# Side-chain replacements in a nanobody against TEM1

The target is the AP2/ERF and B3 domain-containing transcription repressor TEM1, or a portion of it.

Target sequence: SSSVVLDSENGVETESRKLPSSKYKGVVPQPNGRWGAQIYEKHQRVWLGTFNEEEEAASSYDIAVRRFRGRDAVTNFKSQVDGNDAESAFLDAHSKAEIVDMLRKHTYADEFEQSRRKFVNG

Starting nanobody: QVQLVESGGGLVQPGGSLRLSCVDSRSISSLRTHNWYRQAPGKERELVAALLYYGSADYADSVKGRFTISRDNAKNTVYLQMRDLKPEDTAVYYCNLSYGDSPRPTPWGQGTQVTVSS

Predicted complex (target, then binder):
Amino acid sequence: SSSVVLDSENGVETESRKLPSSKYKGVVPQPNGRWGAQIYEKHQRVWLGTFNEEEEAASSYDIAVRRFRGRDAVTNFKSQVDGNDAESAFLDAHSKAEIVDMLRKHTYADEFEQSRRKFVNG
Amino acid sequence: QVQLVESGGGLVQPGGSLRLSCVDSRSISSLRTHNWYRQAPGKERELVAALLYYGSADYADSVKGRFTISRDNAKNTVYLQMRDLKPEDTAVYYCNLSYGDSPRPTPWGQGTQVTVSS
Repeated sequence: SSSVVLDSENGVETESRKLPSSKYKGVVPQPNGRWGAQIYEKHQRVWLGTFNEEEEAASSYDIAVRRFRGRDAVTNFKSQVDGNDAESAFLDAHSKAEIVDMLRKHTYADEFEQSRRKFVNG
Repeated sequence: QVQLVESGGGLVQPGGSLRLSCVDSRSISSLRTHNWYRQAPGKERELVAALLYYGSADYADSVKGRFTISRDNAKNTVYLQMRDLKPEDTAVYYCNLSYGDSPRPTPWGQGTQVTVSS
């Protein structure tokens, strides 16, 4: 039987008709001028969220790729990841799913900052 | 495109203090670095302070120990607290955004003038 497969469920295909592709790794256009971030693990897409700014999506990818592939991961922005031992420790202290959840909810920066404060004060 | 509005400048005597404000009137990104730059007449714009998205701050050597950058997320505002001001701090001060080492080309605002003179 024929399956009603909606091509619109493939956001990448639908979104490429509306906006130019991104120059940043892991970043795809989304409706209304927004930007999505994604990373692949074992041939499966892991969605990192939707963001108002292209560079925000790129930064979210950089955080995810460091957690998924380690401190030598190839990132969009080099200074964000180089020499930040506290952030590496924070990433290692959380599961991939926890980091992805923080990125999707836009809470990563707050969670990391709070972790830094508790470590210093406690 | 995000527009940032600076305020809080003025005329102050050497040794005095001022607090500059940078209001982000358009959107908030939890992964932004907020920067303060300054430009004296006839000179290039220079980075003064940066507040990384997780609360860590970096400063130019010329202002370290005298200037403090901070933020109030509820007010969408970044502050530059300037103490022990010197005539060489005289400049127009601007705020801007970056992501990592890649400054986002946010249009520069009008800036806020700081004049340190007796």

Residues are numbered sequentially along each chain, not by an antibody scheme. Structures and outcomes alike are computed, and every effect reflects how a predicted interface is rated, with nothing measured.

The site combines acidic helical surfaces, hydrophobic patches and a loop running from the target's Phe77 to Gln80. In the nanobody's CDR1, Ser29 hydrogen bonds to target Glu56, Leu31 rests on target Ser59, Ser60 and Ile63, and Arg32 pairs with target Glu53. In CDR2, Tyr53 meets target Glu87 and Tyr108, while Tyr54 lies against target Phe112 and Arg116. Framework Arg71 pairs with target Glu113, and CDR3 brings Tyr99 and Ser102 to target Phe77. This design is the first running best, and every replacement is in the nanobody.

1. D58E is predicted to be tolerated, leaving the running best unchanged. Asp58 in CDR2 has no steady contact, and the longer glutamate only grazes target Gln80. The same charge with one more methylene seems to matter little at this edge of the interface.

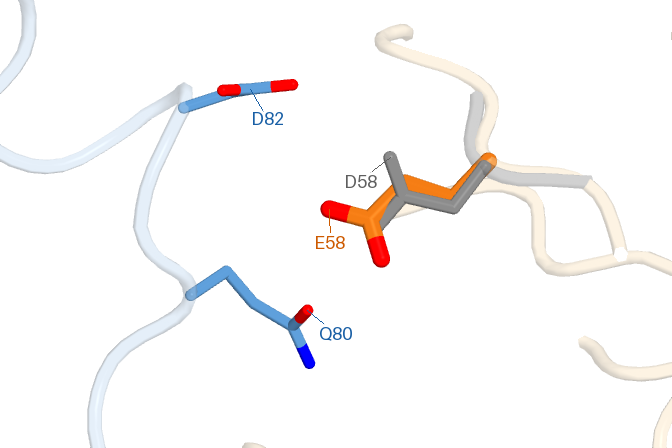
D58E near target Gln80 and Asp82, with the old side chain gray, the new one orange and target residues blue. In every panel, a dashed line is a polar contact in that particular model; the description keeps to bonds found in a majority of the models.

2. Together, L31F, Y99F and G100P are predicted to be severely damaging, and the mutant has no reliable pose. Phenylalanine enlarges the side chain facing target Ile63, Tyr99 loses the hydroxyl available to bond with target Glu53, and proline stiffens CDR3 beside target Phe77 and Gln80. Their effects cannot be separated.

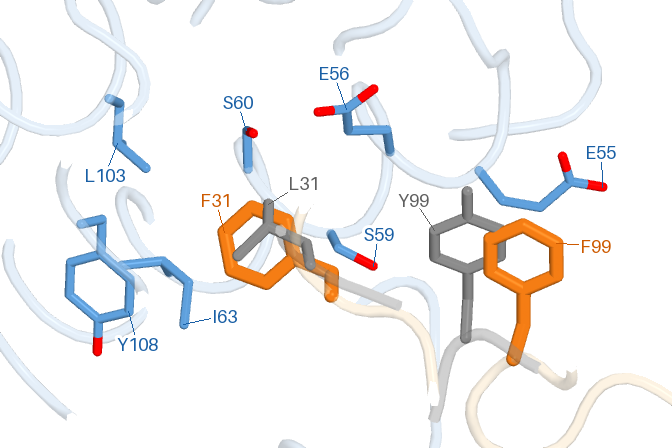
L31F and Y99F with target Glu55, Glu56, Ser59, Ser60, Ile63 and Tyr108.

3. Y53Q alone is predicted to be very damaging, leaving the placement uncertain. Tyr53 hydrogen bonds to target Glu87 while lying against target Tyr108. Glutamine can also donate a hydrogen bond, but probably lacks the reach and flat surface to do both jobs.

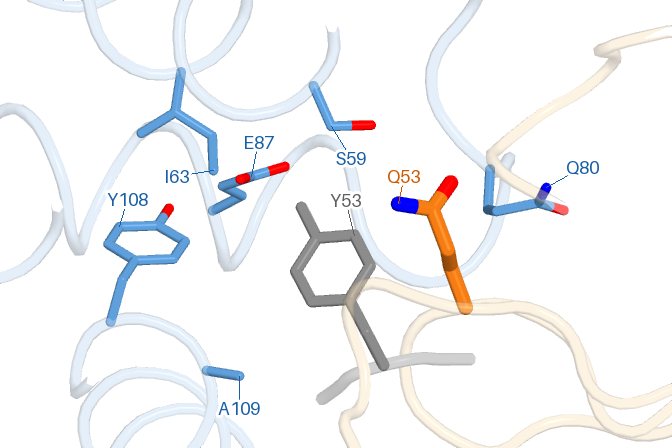
Y53Q with target Ile63, Glu87 and Tyr108.

4. The mutant with L31Y, Y99F and G100A is also predicted to be severely damaging, with no dependable pose. Alanine restricts the backbone less than proline, yet the result resembles mutant 2. Both put a ring where Leu31 meets target Ser59, Ser60 and Ile63, so crowding is plausible, though they also share Y99F and the loss of Gly100.

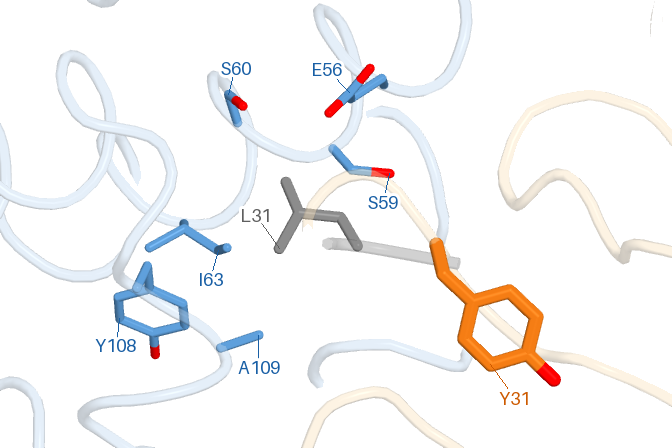
L31Y laid onto the earlier pose, near target Ser59, Ser60 and Ile63.

5. D101G is predicted to be highly damaging, and no convincing complex emerges. Asp101 only brushes target Phe77, Lys78 and Ser79, so its contacts do not explain the size of the loss. Glycine may leave CDR3 too flexible.

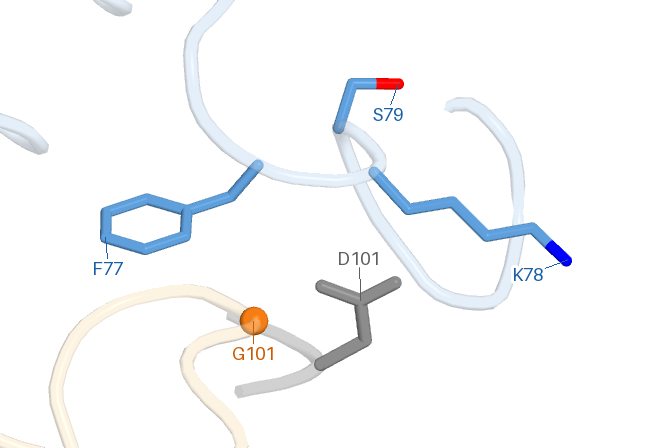
D101G beside target Phe77, Lys78 and Ser79.

6. S56D is predicted to be plainly damaging. Ser56 in CDR2 grazes target Arg116, and aspartate turns this into a salt bridge, so the contacts alone would suggest a gain. The cost of desolvating a charge, or of bringing it to an acidic target, may outweigh the pairing.

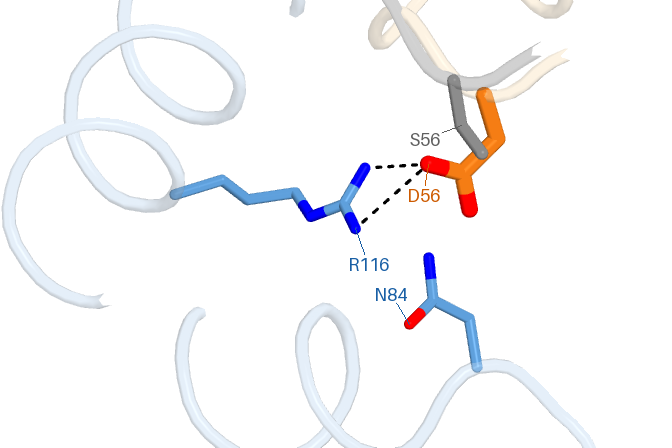
S56D with target Asn84 and Arg116.

7. Combining S27N, L31N and S102F is predicted to be severely damaging, with the pose unresolved. Ser27 has no steady contact to lose. Asparagine makes the contact with target Ile63 polar, and phenylalanine adds bulk where Ser102 already meets target Phe77. Either could be responsible.

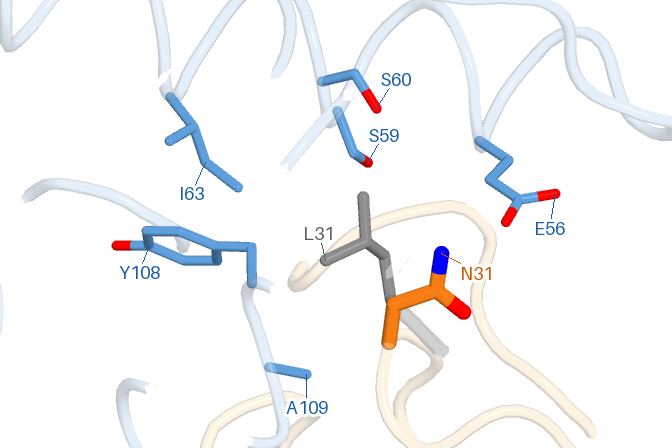
L31N laid onto the earlier pose, near target Ser59, Ser60 and Ile63.

8. S30T is predicted to be tolerated, without displacing the running best. Ser30 in CDR1 lightly touches target Glu56, His106 and Ala109, and threonine keeps the last two. There appears to be room for a methyl group but little to gain from it.

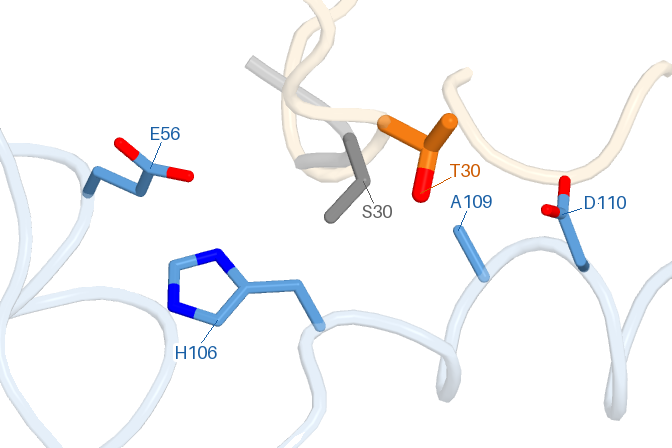
S30T with target Glu56, His106 and Ala109.

9. For G55T, the predicted effect is very damaging, and the nanobody cannot be placed with confidence. Gly55 lies just against target Glu113 and Arg116. A branched side chain may not fit there, or the CDR2 turn may need backbone angles that favor glycine.

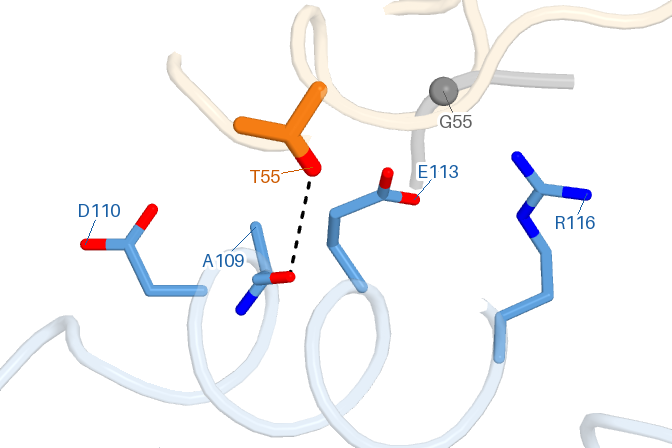
G55T near target Ala109, Glu113 and Arg116.

10. Y53V is predicted to be severely damaging, again without a trustworthy pose. Valine is hydrophobic but short, and offers target Glu87 no hydrogen bond. Read with mutant 3, this suggests that neither polarity nor hydrophobicity alone substitutes for tyrosine beside target Tyr108.

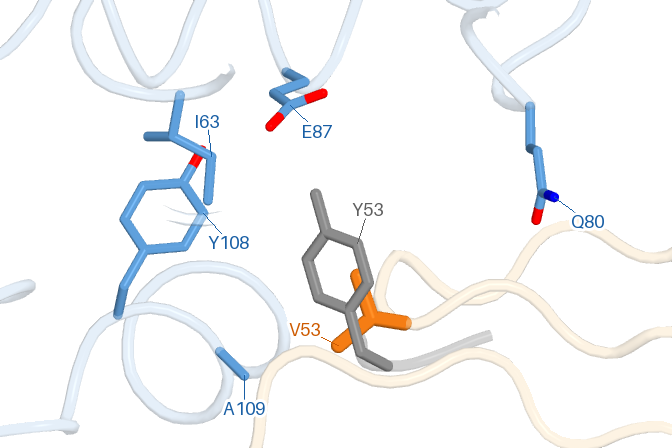
Y53V with target Ile63, Glu87 and Tyr108.

11. S27A, L31S and Y54F together are predicted to be highly damaging and leave the pose in doubt. Ser27 lacks steady contacts, and phenylalanine retains the ring facing target Phe112 and Arg116. Serine removes most of Leu31's packing surface, making it the likeliest cause, although it is not isolated.

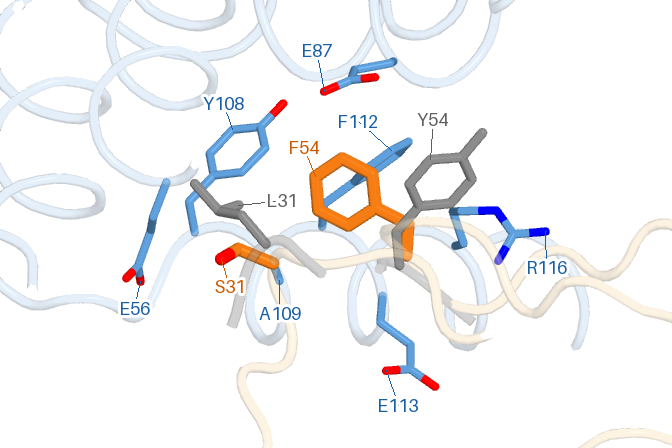
Y54F and L31S laid onto the earlier pose, with target Glu56, Phe112 and Arg116.

12. The combination of S30D, Y99F and R104I is predicted to be severely damaging, with no credible placement. It adds a negative charge near target Glu56, removes a positive one near target Glu55 and drops the Tyr99 hydroxyl. Poorer charge matching is a reasonable but unproven explanation.

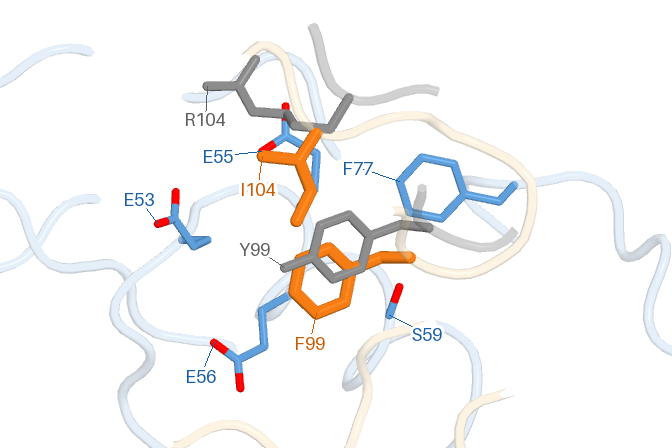
Y99F and R104I with target Glu53, Glu55, Glu56 and Phe77.

13. S27R, Y54F and S102I are jointly predicted to be damaging, though less so than mutant 12. Arg27 just reaches target Asn52. Phe54 still packs against target Phe112 and Arg116, adding contact with Glu113 and a backbone hydrogen bond to Arg116. Ile102 gives up serine's packing on target Phe77 and merely grazes Lys78, which may account for the loss.

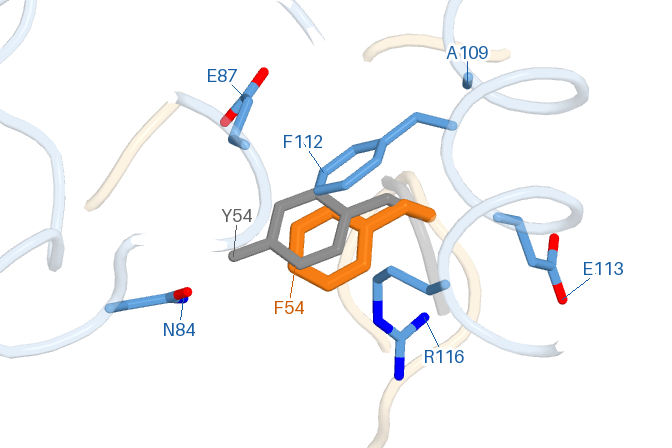
Y54F with target Phe112, Glu113 and Arg116.

14. The mutant carrying D58E, D101N and R104K is predicted to be advantageous and becomes the running best. Neutral Asn101 settles against target Lys78, and Lys104 packs and forms a salt bridge with target Glu55, which arginine only brushed. Glu58 sits near the like charge of target Asp82 and made no difference alone, so the CDR3 pair probably supplies the gain.

Neighboring contacts shift as well. Tyr99 trades its hydrogen bond to target Glu53 for packing, leaves target Phe77 and gains a backbone hydrogen bond with target Ser59. Ser102 now meets target Glu55, while Arg32 loses its salt bridge.

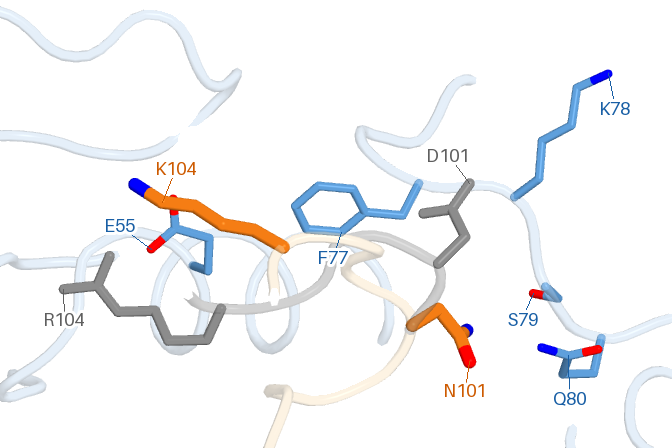
D101N and R104K, with the old binder laid onto the new pose, near target Glu55, Phe77 and Lys78.

15. On this new background, I28P, G55R and N101G are predicted to be very damaging. Position 28 stays out of steady contact. Arg55 pairs with target Asp110 and packs on Glu113, but the nanobody loses Arg71's salt bridge and Tyr54's backbone hydrogen bond to target Arg116. Gly101 only skims target Lys78 and its surroundings. The result echoes mutants 5 and 9 without apportioning the loss.

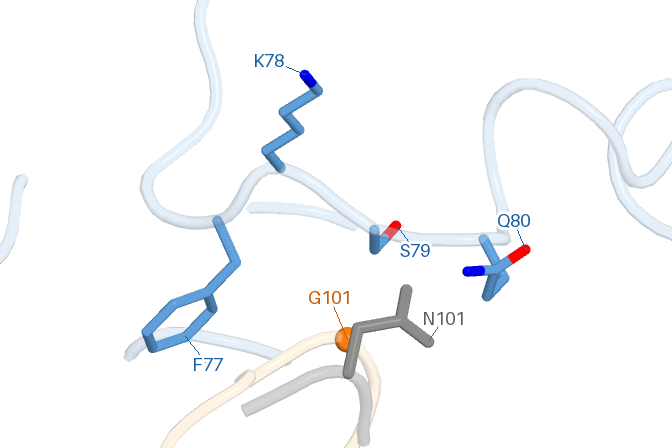
N101G beside target Phe77, Lys78, Ser79 and Gln80.

16. S56A is predicted to be tolerated and is not carried forward. Alanine grazes target Arg116 as serine does, suggesting that the hydroxyl is dispensable. Elsewhere, Asn101 gains packing on target Ser79, Leu52 loses it on target Gln80, and Glu58 moves away from target Asp82.

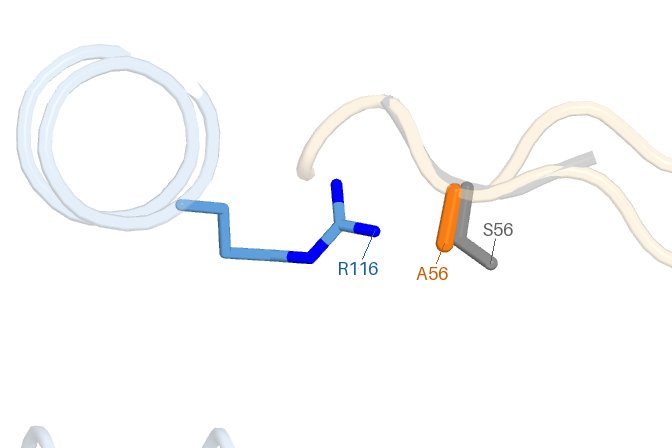
S56A beside target Arg116.

17. Y99F by itself is predicted to be advantageous and gives a new running best. Phenylalanine keeps tyrosine's packing on target Glu53, Glu55 and Glu56 and the backbone hydrogen bond with Ser59. The hydroxyl had already lost its partner in mutant 14, so removing it may spare a desolvation cost. Glu58 and Leu52 lose the same contacts as in mutant 16, so those shifts are unlikely to explain the gain. The damage in mutants 2, 4 and 12 may therefore come from their other replacements, or from Y99F acting on the original CDR3.

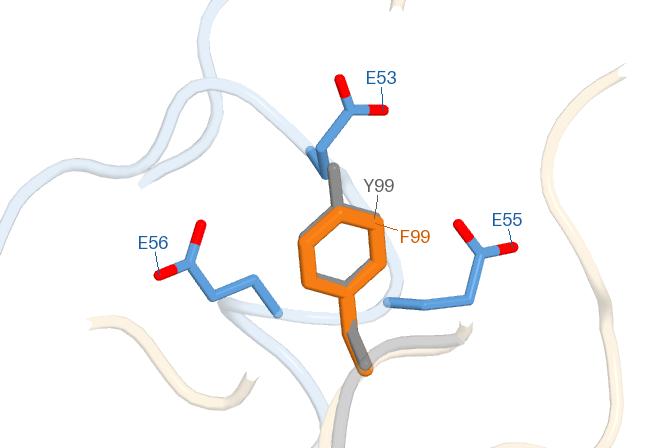
Y99F with target Glu53, Glu55 and Glu56.

Mutant 17 is the best overall, carrying D58E, Y99F, D101N and R104K. Its modelled interface is confident and is predicted to be far better than the starting one.

Final nanobody: QVQLVESGGGLVQPGGSLRLSCVDSRSISSLRTHNWYRQAPGKERELVAALLYYGSAEYADSVKGRFTISRDNAKNTVYLQMRDLKPEDTAVYYCNLSFGNSPKPTPWGQGTQVTVSS

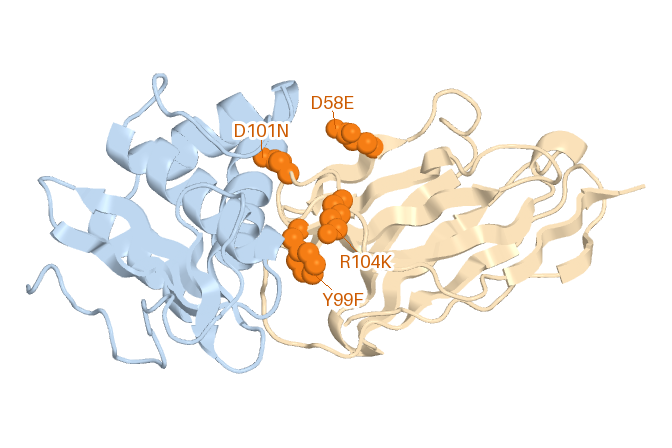
The final complex, with the target pale blue, the nanobody pale orange and side chains that differ from the start as orange spheres.

Against this target, the predictions favor keeping the nanobody's Tyr53, whose ring carries a hydrogen bond donor to target Glu87, and an aromatic residue at 54 against target Phe112 and Arg116. They favor leucine at 31 on target Ser59 and Ile63, though that position is only ever changed alongside others. In CDR3, they favor phenylalanine at 99 against target Glu53, Glu55 and Glu56, in the company of Asn101 and Lys104. The asparagine packs on target Lys78 and hydrogen bonds to Ser79, and the lysine pairs with target Glu55. Between them, compact Ser102 and Pro103 rest on target Phe77.

Conservative replacements at nanobody positions 30, 56 and 58 appear to matter little. The predictions argue against replacing Gly55, putting glycine at 101 or aspartate at 56, and, less certainly, adding bulk at 102. A new salt bridge is not enough by itself, and the favored designs keep the CDR1 and CDR2 anchors while fitting CDR3 more closely to target Glu55 and the Phe77 to Ser79 loop.